# Shaping a nanobody against an Aspergillus cyanovirin-N domain protein

The starting design is a 119-residue nanobody that meets its target, a cyanovirin-N domain-containing protein from Aspergillus, with all three CDR loops and part of its framework. Structures and binding outcomes alike are computer predictions rather than measurements. Residues are numbered sequentially along each chain, not by an antibody scheme.

Target sequence: MKLHFALSLFTLAPIVWAADYLSTCSDCRLASSDPPNLSCACQTLDGSDRTTTINLNTCIINAGGILRQQRRGNFAGSCDSISYSANGDLKALCRNGVKDDSDNWITINLNDVLSNFDGNLGC

Starting nanobody: QVQLVESGGGLVQPGGSLRLSCAASGFTLSNYDLYWVRQAPGKGPEWLSHMDADGDTKKYTDSVKGRFTISRDNAKNTLYLQMNSLKPDDTAVYYCVAVEYDGPYIAYWGQGTQVTVSS

Predicted complex (target, then binder):
Amino acid sequence: MKLHFALSLFTLAPIVWAADYLSTCSDCRLASSDPPNLSCACQTLDGSDRTTTINLNTCIINAGGILRQQRRGNFAGSCDSISYSANGDLKALCRNGVKDDSDNWITINLNDVLSNFDGNLGC
Amino acid sequence: QVQLVESGGGLVQPGGSLRLSCAASGFTLSNYDLYWVRQAPGKGPEWLSHMDADGDTKKYTDSVKGRFTISRDNAKNTLYLQMNSLKPDDTAVYYCVAVEYDGPYIAYWGQGTQVTVSS
């Protein structure tokens, strides 16, 4: 996978290179699901590790059944059954807004969303 | 509305110097933790320097320590990276990043400025 930019819209292509938390963070797990807090051990600039936690509602929106990065997107307000895999995949059952009572399993990979800011997870 | 714009990149010979600027609009830089990051072709991002919001703490990764200096001018709402003793390995796109320090760690990125160090 060579590039990280918005798929269907090539007219705006800021390169999303700064995420990549997996390269410097380890032992990541969901510390809670409500709110959806992710906790990792992340390297600082001076080479030590610190435990850091982020509320993923800060970073992700459910846009009609699609999970995307958006500041303060509050995706968990319309998703449940949230789970996390060590490869960075975040999976949730989300309302799609297009159909009544319709929920879909959606995945977003957090390596495209989260960065390590000197031992602090952020987006 | 919130925007960071880098400038000051260019072509320079080994041993030369450049000063990068990162001008902010739509927010006040002294309320943020500030970073410089670079990405060379075919490589992952390299986090170079961090200045905390109050400006008292400055950190550098080993590869630039002693050669690069992070600083901020609050009156101009601008972050700087002074780069001295440049080497070909410093060739990269350089980005400034502002991160909310109070509350969640939400980041704002500049567009990047190219620095090329070549004889």

The nanobody's Tyr35, Trp47, Val99 and Ala107 surround the target's Phe117, while its His50 and Lys59 engage the neighboring Asp118. CDR3 runs past the target's Thr58, Arg71 and Arg72 and pairs backbone to backbone with Cys123. Framework residues Gln39, Tyr95 and Trp109 rest against the target's Trp17. Every mutation below is in the nanobody.

## CDR3 along Arg71 and Arg72

Round 1 combines Y105H, I106A and Y108F. Tyr105 lies against the target's Asn120 and makes the backbone hydrogen bond to Cys123, Ile106 touches Thr58, Arg71 and Arg72, and Tyr108 leans on Arg71. The prediction is a steep decline in affinity from the starting design. No reliable complex emerges, so the new contacts are unknown. Shrinking residue 106 may remove important packing, but the three effects cannot be separated.

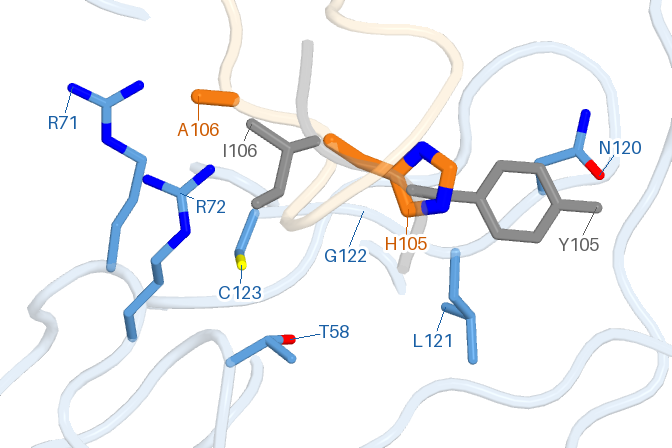
Y105H and I106A near the target's Thr58, Arg71, Arg72 and Cys123, with old side chains in gray, new ones in orange and target residues in blue. In every panel, a dashed line is a polar contact in that particular model; the text follows the consensus of the predictions, so the two can differ.

Round 2 makes I106L alone, at the same contact with Thr58 and the two arginines. Incorporating it is predicted to boost affinity, and it is carried forward. Leu106 touches the same three residues, and the nanobody's Tyr108 gains a hydrogen bond to Arg71. Leucine is the same size as isoleucine but branches farther from the backbone, which may let the loop settle more comfortably against the arginines.

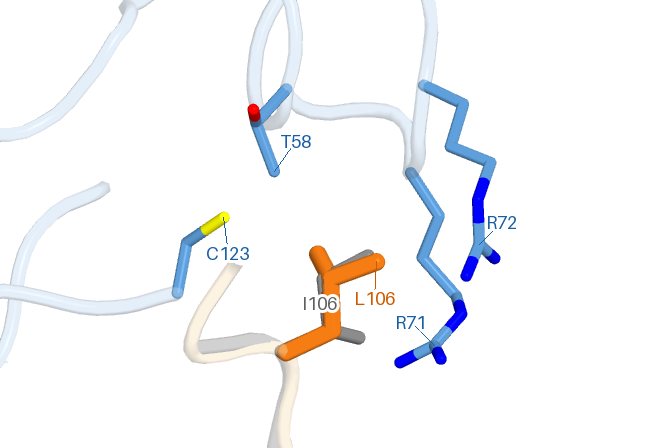
I106L beside the target's Thr58, Arg71, Arg72 and Cys123.

Round 3 introduces A107M. Ala107 touches the target's Phe117 and hydrogen-bonds through its backbone to Arg71. The variant probably binds worse than the best design so far, according to the prediction, and is dropped. Met107 keeps the backbone bond but reaches toward Ser115, Gly122 and Cys123 instead of Phe117. The nanobody's Tyr35 loses its hydrogen bond, and both it and His50 stop packing against the target's Asp118. The longer side chain seems to unsettle its surroundings, costing more than it gains.

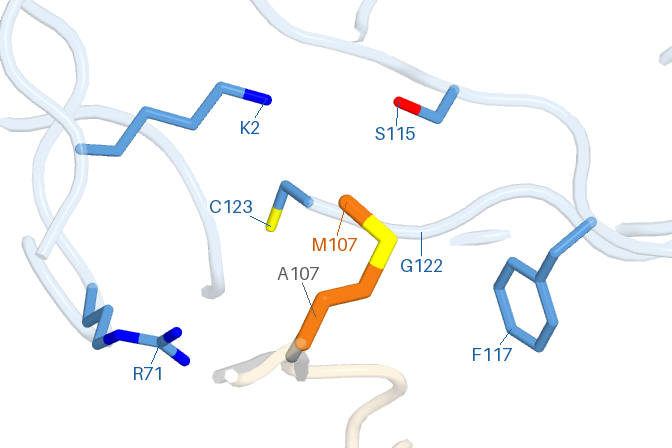
A107M among the target's Arg71, Ser115, Phe117, Gly122 and Cys123.

## Around Phe117 and Asp118

Round 4 tries K59E, V99L and Y108E. Lys59 touches the target's Leu45 and forms a salt bridge with Asp118, Val99 contacts Phe117, and Tyr108 both packs against and hydrogen-bonds to Arg71. With these mutations, predicted binding comes out far weaker than for the best design so far. The model finds no convincing placement. A glutamate facing Asp118 would turn attraction into repulsion, though the other two changes may also contribute.

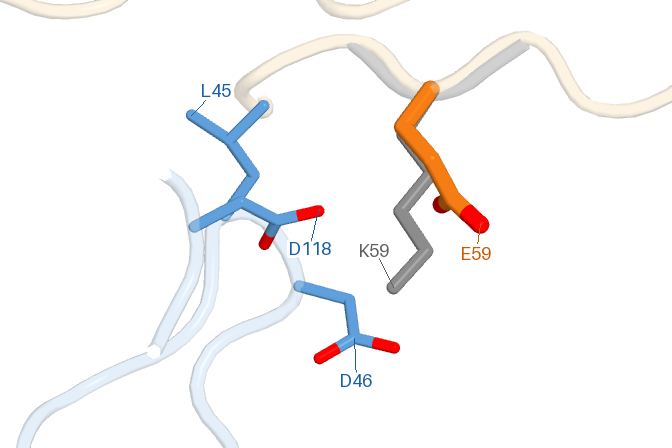
K59E laid onto the earlier design's pose, near the target's Leu45, Asp46 and Asp118.

Round 5 brings together Y35V, P104V and Y105N. Tyr35, in CDR1, covers the target's Phe117 and Asp118 and hydrogen-bonds to the Phe117 backbone. Pro104 touches Thr58, and Tyr105 lies along Asn120 and Leu121 while pairing with Cys123. With the best design so far as the baseline, the set sharply lowers predicted affinity. Its binding geometry is too uncertain to read. Removing two aromatic rings and a loop-stiffening proline offers several possible causes.

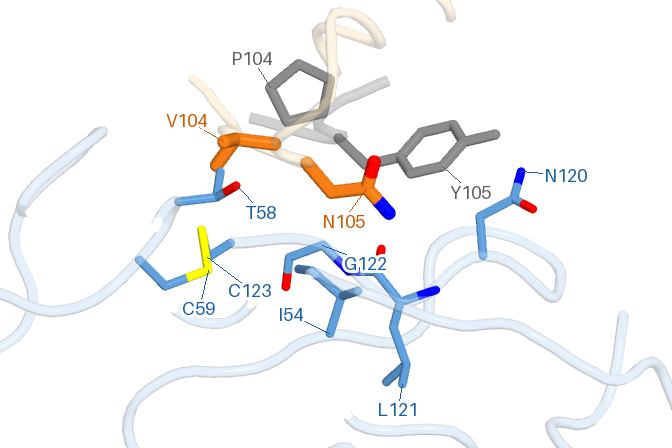
Y105N and P104V laid onto the earlier design's pose, near the target's Ile54, Thr58, Asn120, Leu121 and Cys123.

Round 6 makes V99F, at a CDR3 position whose valine touches only the target's Phe117. The calculation suggests better binding, and Phe99 joins Leu106 in the best design so far. The ring keeps Phe117 and extends to Asn120 and Gly122, probably filling space that valine leaves open. The nanobody's Val97 now also reaches Phe117, and its Tyr105 moves from Asn120 to Ile54. The gain comes even though Glu100 loses a salt bridge with the target's Arg72 and Pro104 eases away from Thr58.

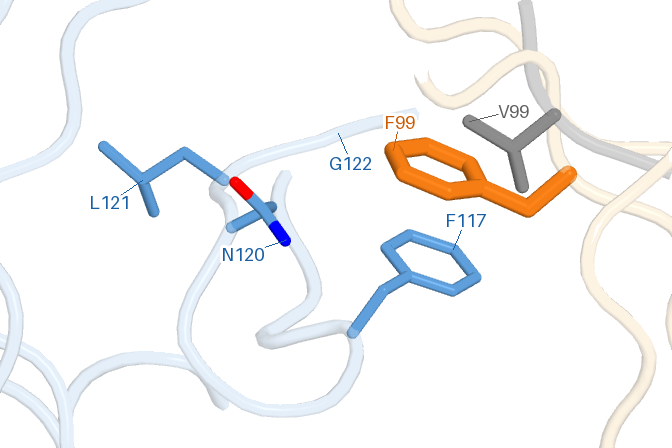
V99F beside the target's Phe117, Asn120, Leu121 and Gly122.

Round 7 combines K59R, V97P and L106I. Lys59 by now bridges both Asp46 and Asp118 of the target, Val97 touches Phe117, and Leu106 contacts Thr58, Arg71, Arg72 and Cys123. Predicted affinity falls far below that of the best design so far. The nanobody shifts on the target, and Pro97 makes no lasting contact. Ile106 now packs against Phe117, while Arg59 keeps only the Asp118 salt bridge and sits near the like-charged Arg50 of the target. That repulsion could matter, as could a proline distorting the base of CDR3.

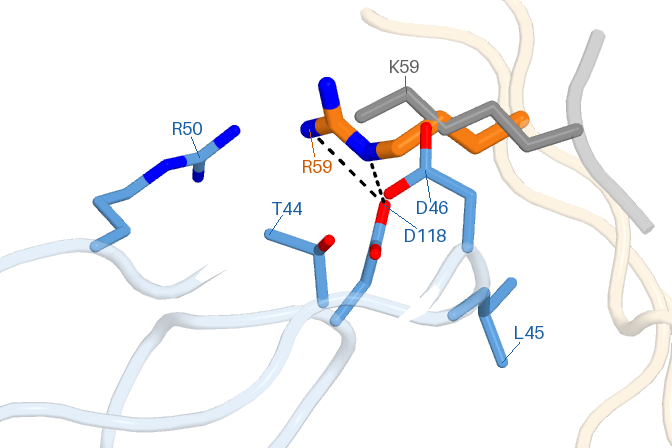
K59R near the target's Leu45, Asp46, Arg50 and Asp118.

Round 8 makes Y35R alone, replacing the ring that lies over the target's Phe117 and Asp118. Incorporating it is expected to reduce affinity greatly, and no dependable complex is obtained. Although arginine might seem a good partner for Asp118, a flexible, charged chain is probably a poor substitute for a flat ring against Phe117.

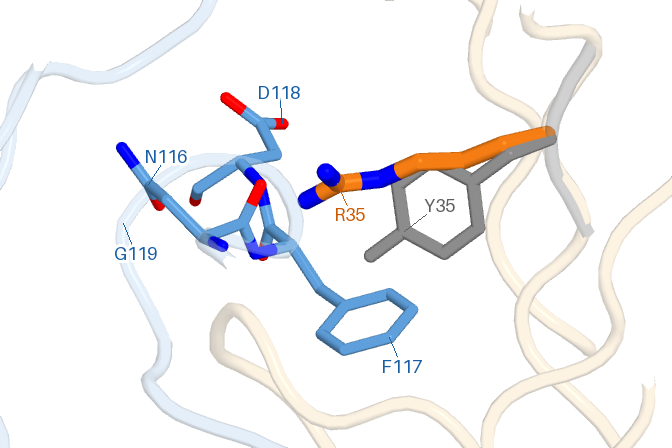
Y35R laid onto the earlier design's pose, beside the target's Asn116, Phe117, Asp118 and Gly119.

Round 9 tests Y35F, K59L and L106I. These alter the hydrogen-bond donor to the target's Phe117 backbone, the lysine between Asp46 and Asp118, and the leucine against Thr58 and the arginines. The variant is predicted to bind about equally, so the best design so far stands. Phe35 still covers Phe117 and Asp118, Leu59 only grazes the target, and Ile106 keeps three of leucine's partners. The nanobody's Tyr108 loses its hydrogen bond to Arg71, while Glu100 regains its salt bridge with Arg72. In this combination, the Tyr35 hydroxyl and the Lys59 charge both appear dispensable.

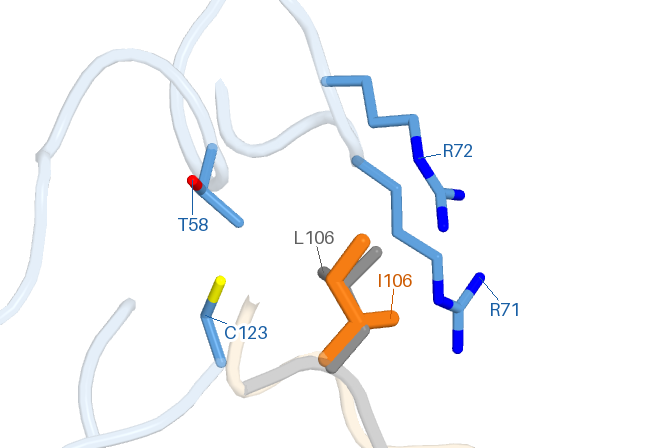
L106I beside the target's Thr58, Arg71, Arg72 and Cys123.

Round 10 introduces Y35N, F99Q and A107P. All three original residues touch the target's Phe117, and Ala107 also makes its backbone bond to Arg71. With this set, computed binding comes out much weaker than for the best design so far, and the nanobody has no well-defined position. Two rings become polar amides, and proline has no backbone NH to donate. Any of these changes could be responsible.

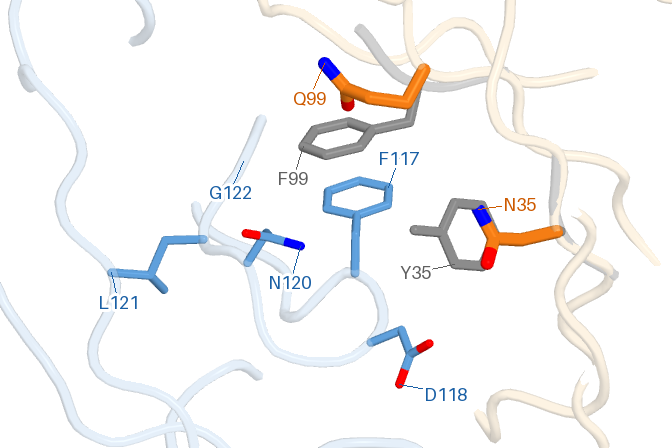
F99Q and Y35N laid onto the earlier design's pose, near the target's Phe117, Asp118, Asn120 and Gly122.

## The middle of CDR3

Round 11 makes Y101S, P104E and Y105F. Tyr101 touches the target's Asn120, Pro104 only brushes Ile54, Thr58 and Arg72, and Tyr105 rests on Ile54 while pairing with Cys123. Against the best design so far, the combination raises predicted affinity, and all three mutations are kept. Glu104 packs against Arg72 and forms a salt bridge with it, Phe105 preserves both of tyrosine's interactions, and Ser101 hardly reaches Asn120. The new charge pair is an attractive explanation, but no variant isolates it.

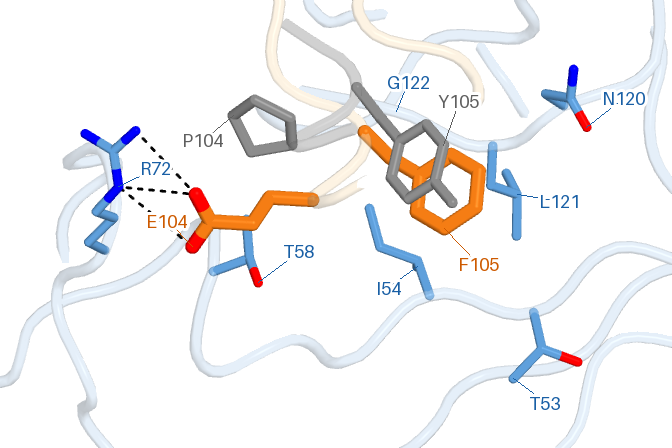
Y105F and P104E near the target's Ile54, Thr58, Arg72 and Asn120.

Round 12 combines D52S, F99V and F105Y. Asp52, in CDR2, has no persistent contact with the target. Phe99 spans Phe117, Asn120 and Gly122, and Phe105 lies on Ile54. The calculation suggests essentially unchanged binding, and the variant is not adopted. Ser52 stays out of contact and Val99 touches only Phe117, but Tyr105 packs against Asn120 and hydrogen-bonds to it. The nanobody's Glu100 also bridges both Arg71 and Arg72. These gains may offset the smaller residue at 99, so the value of phenylalanine there seems to depend on its neighbors.

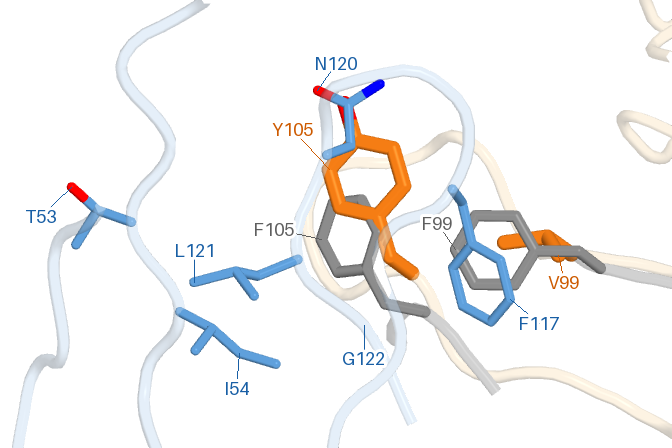
F105Y and F99V near the target's Ile54, Phe117, Asn120 and Gly122.

## The Phe117 pocket and the adjoining arginines

Round 13 tries Y35V, K59L and A107Y. Tyr35 and Ala107 flank the target's Phe117, and Lys59 pairs with Asp46 and Asp118. The predicted result is a large decline from the best design so far, with no trustworthy docked structure. Leu59 is tolerated in round 9, so suspicion falls on losing the ring at 35 or crowding position 107.

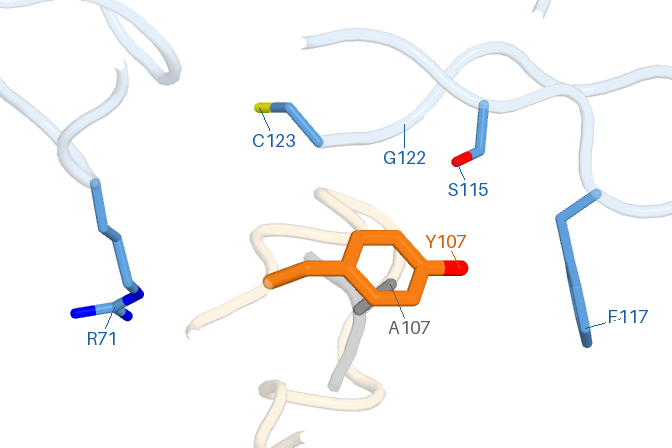
A107Y among the target's Arg71, Ser115, Phe117, Gly122 and Cys123.

Round 14 makes Y35E alone, again at the ring over the target's Phe117 and Asp118. Incorporating it is predicted to reduce affinity severely, and the complex cannot be placed with confidence. Repulsion from Asp118 may contribute. Because arginine fares badly here too, while phenylalanine is tolerated, lost aromatic packing is the likelier common cause.

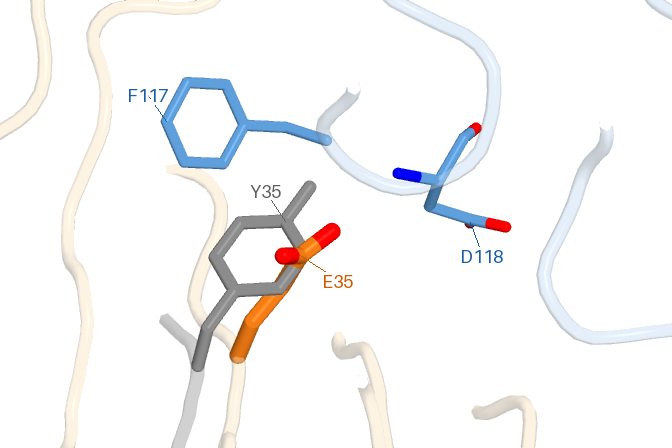
Y35E beside the target's Phe117 and Asp118.

Round 15 makes L106A, shortening the side chain that touches the target's Thr58, Arg71, Arg72 and Cys123. By prediction, this variant probably binds far worse than the best design so far. Ala106 reaches only Arg71. The nanobody's Tyr108 loses its hydrogen bond to that arginine, and Lys59 loses its salt bridge with Asp46. A new backbone bond from Glu104 to Thr58 does not compensate. Hydrophobic bulk at 106 appears to brace CDR3 against the target, which also fits round 1.

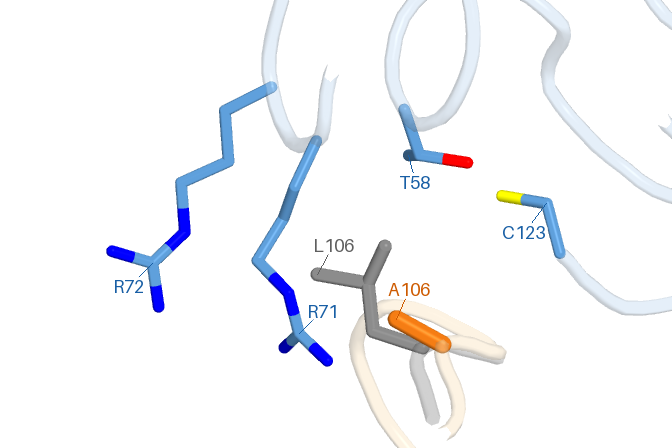
L106A beside the target's Thr58, Arg71, Arg72 and Cys123.

## The whole interface

The best design overall comes from round 11 and carries V99F, Y101S, P104E, Y105F and I106L. It is predicted to bind far better than the starting design, and its interface is modelled with confidence.

Final nanobody: QVQLVESGGGLVQPGGSLRLSCAASGFTLSNYDLYWVRQAPGKGPEWLSHMDADGDTKKYTDSVKGRFTISRDNAKNTLYLQMNSLKPDDTAVYYCVAFESDGEFLAYWGQGTQVTVSS

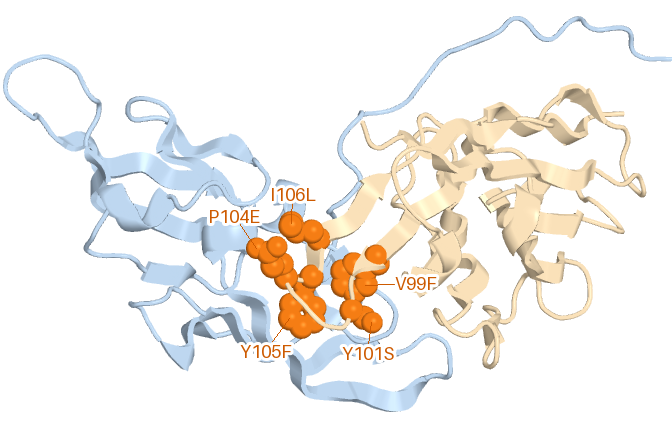
The final complex, with the target in pale blue, the nanobody in pale orange and side chains that differ from the start as orange spheres.

The predictions favor a binder that encloses the target's Phe117 in nonpolar side chains. That means an aromatic ring at nanobody position 35, with or without a hydroxyl, and a small alanine at 107. Phenylalanine at 99 extends the packing, although valine can serve with suitable neighbors. Trp47 and Val97 complete the pocket, and framework contacts with the target's Trp17 persist, though their importance is untested.

Along the target's Thr58, Arg71 and Arg72, the predictions favor a bulky aliphatic residue at 106, preferably leucine. They also favor a CDR3 with glutamate at 104 facing Arg72, aromatic residues at 105 and 108, and backbone bonds to Arg71 and Cys123, though these features are not tested singly. Lysine at 59 suits the target's Asp46 and Asp118 but appears optional.

The clearest things to avoid are a charged residue at 35, a long side chain at 107 and alanine at 106. Proline at 97 or 107 and glutamate at 59 are also suspect, but appear only alongside other mutations.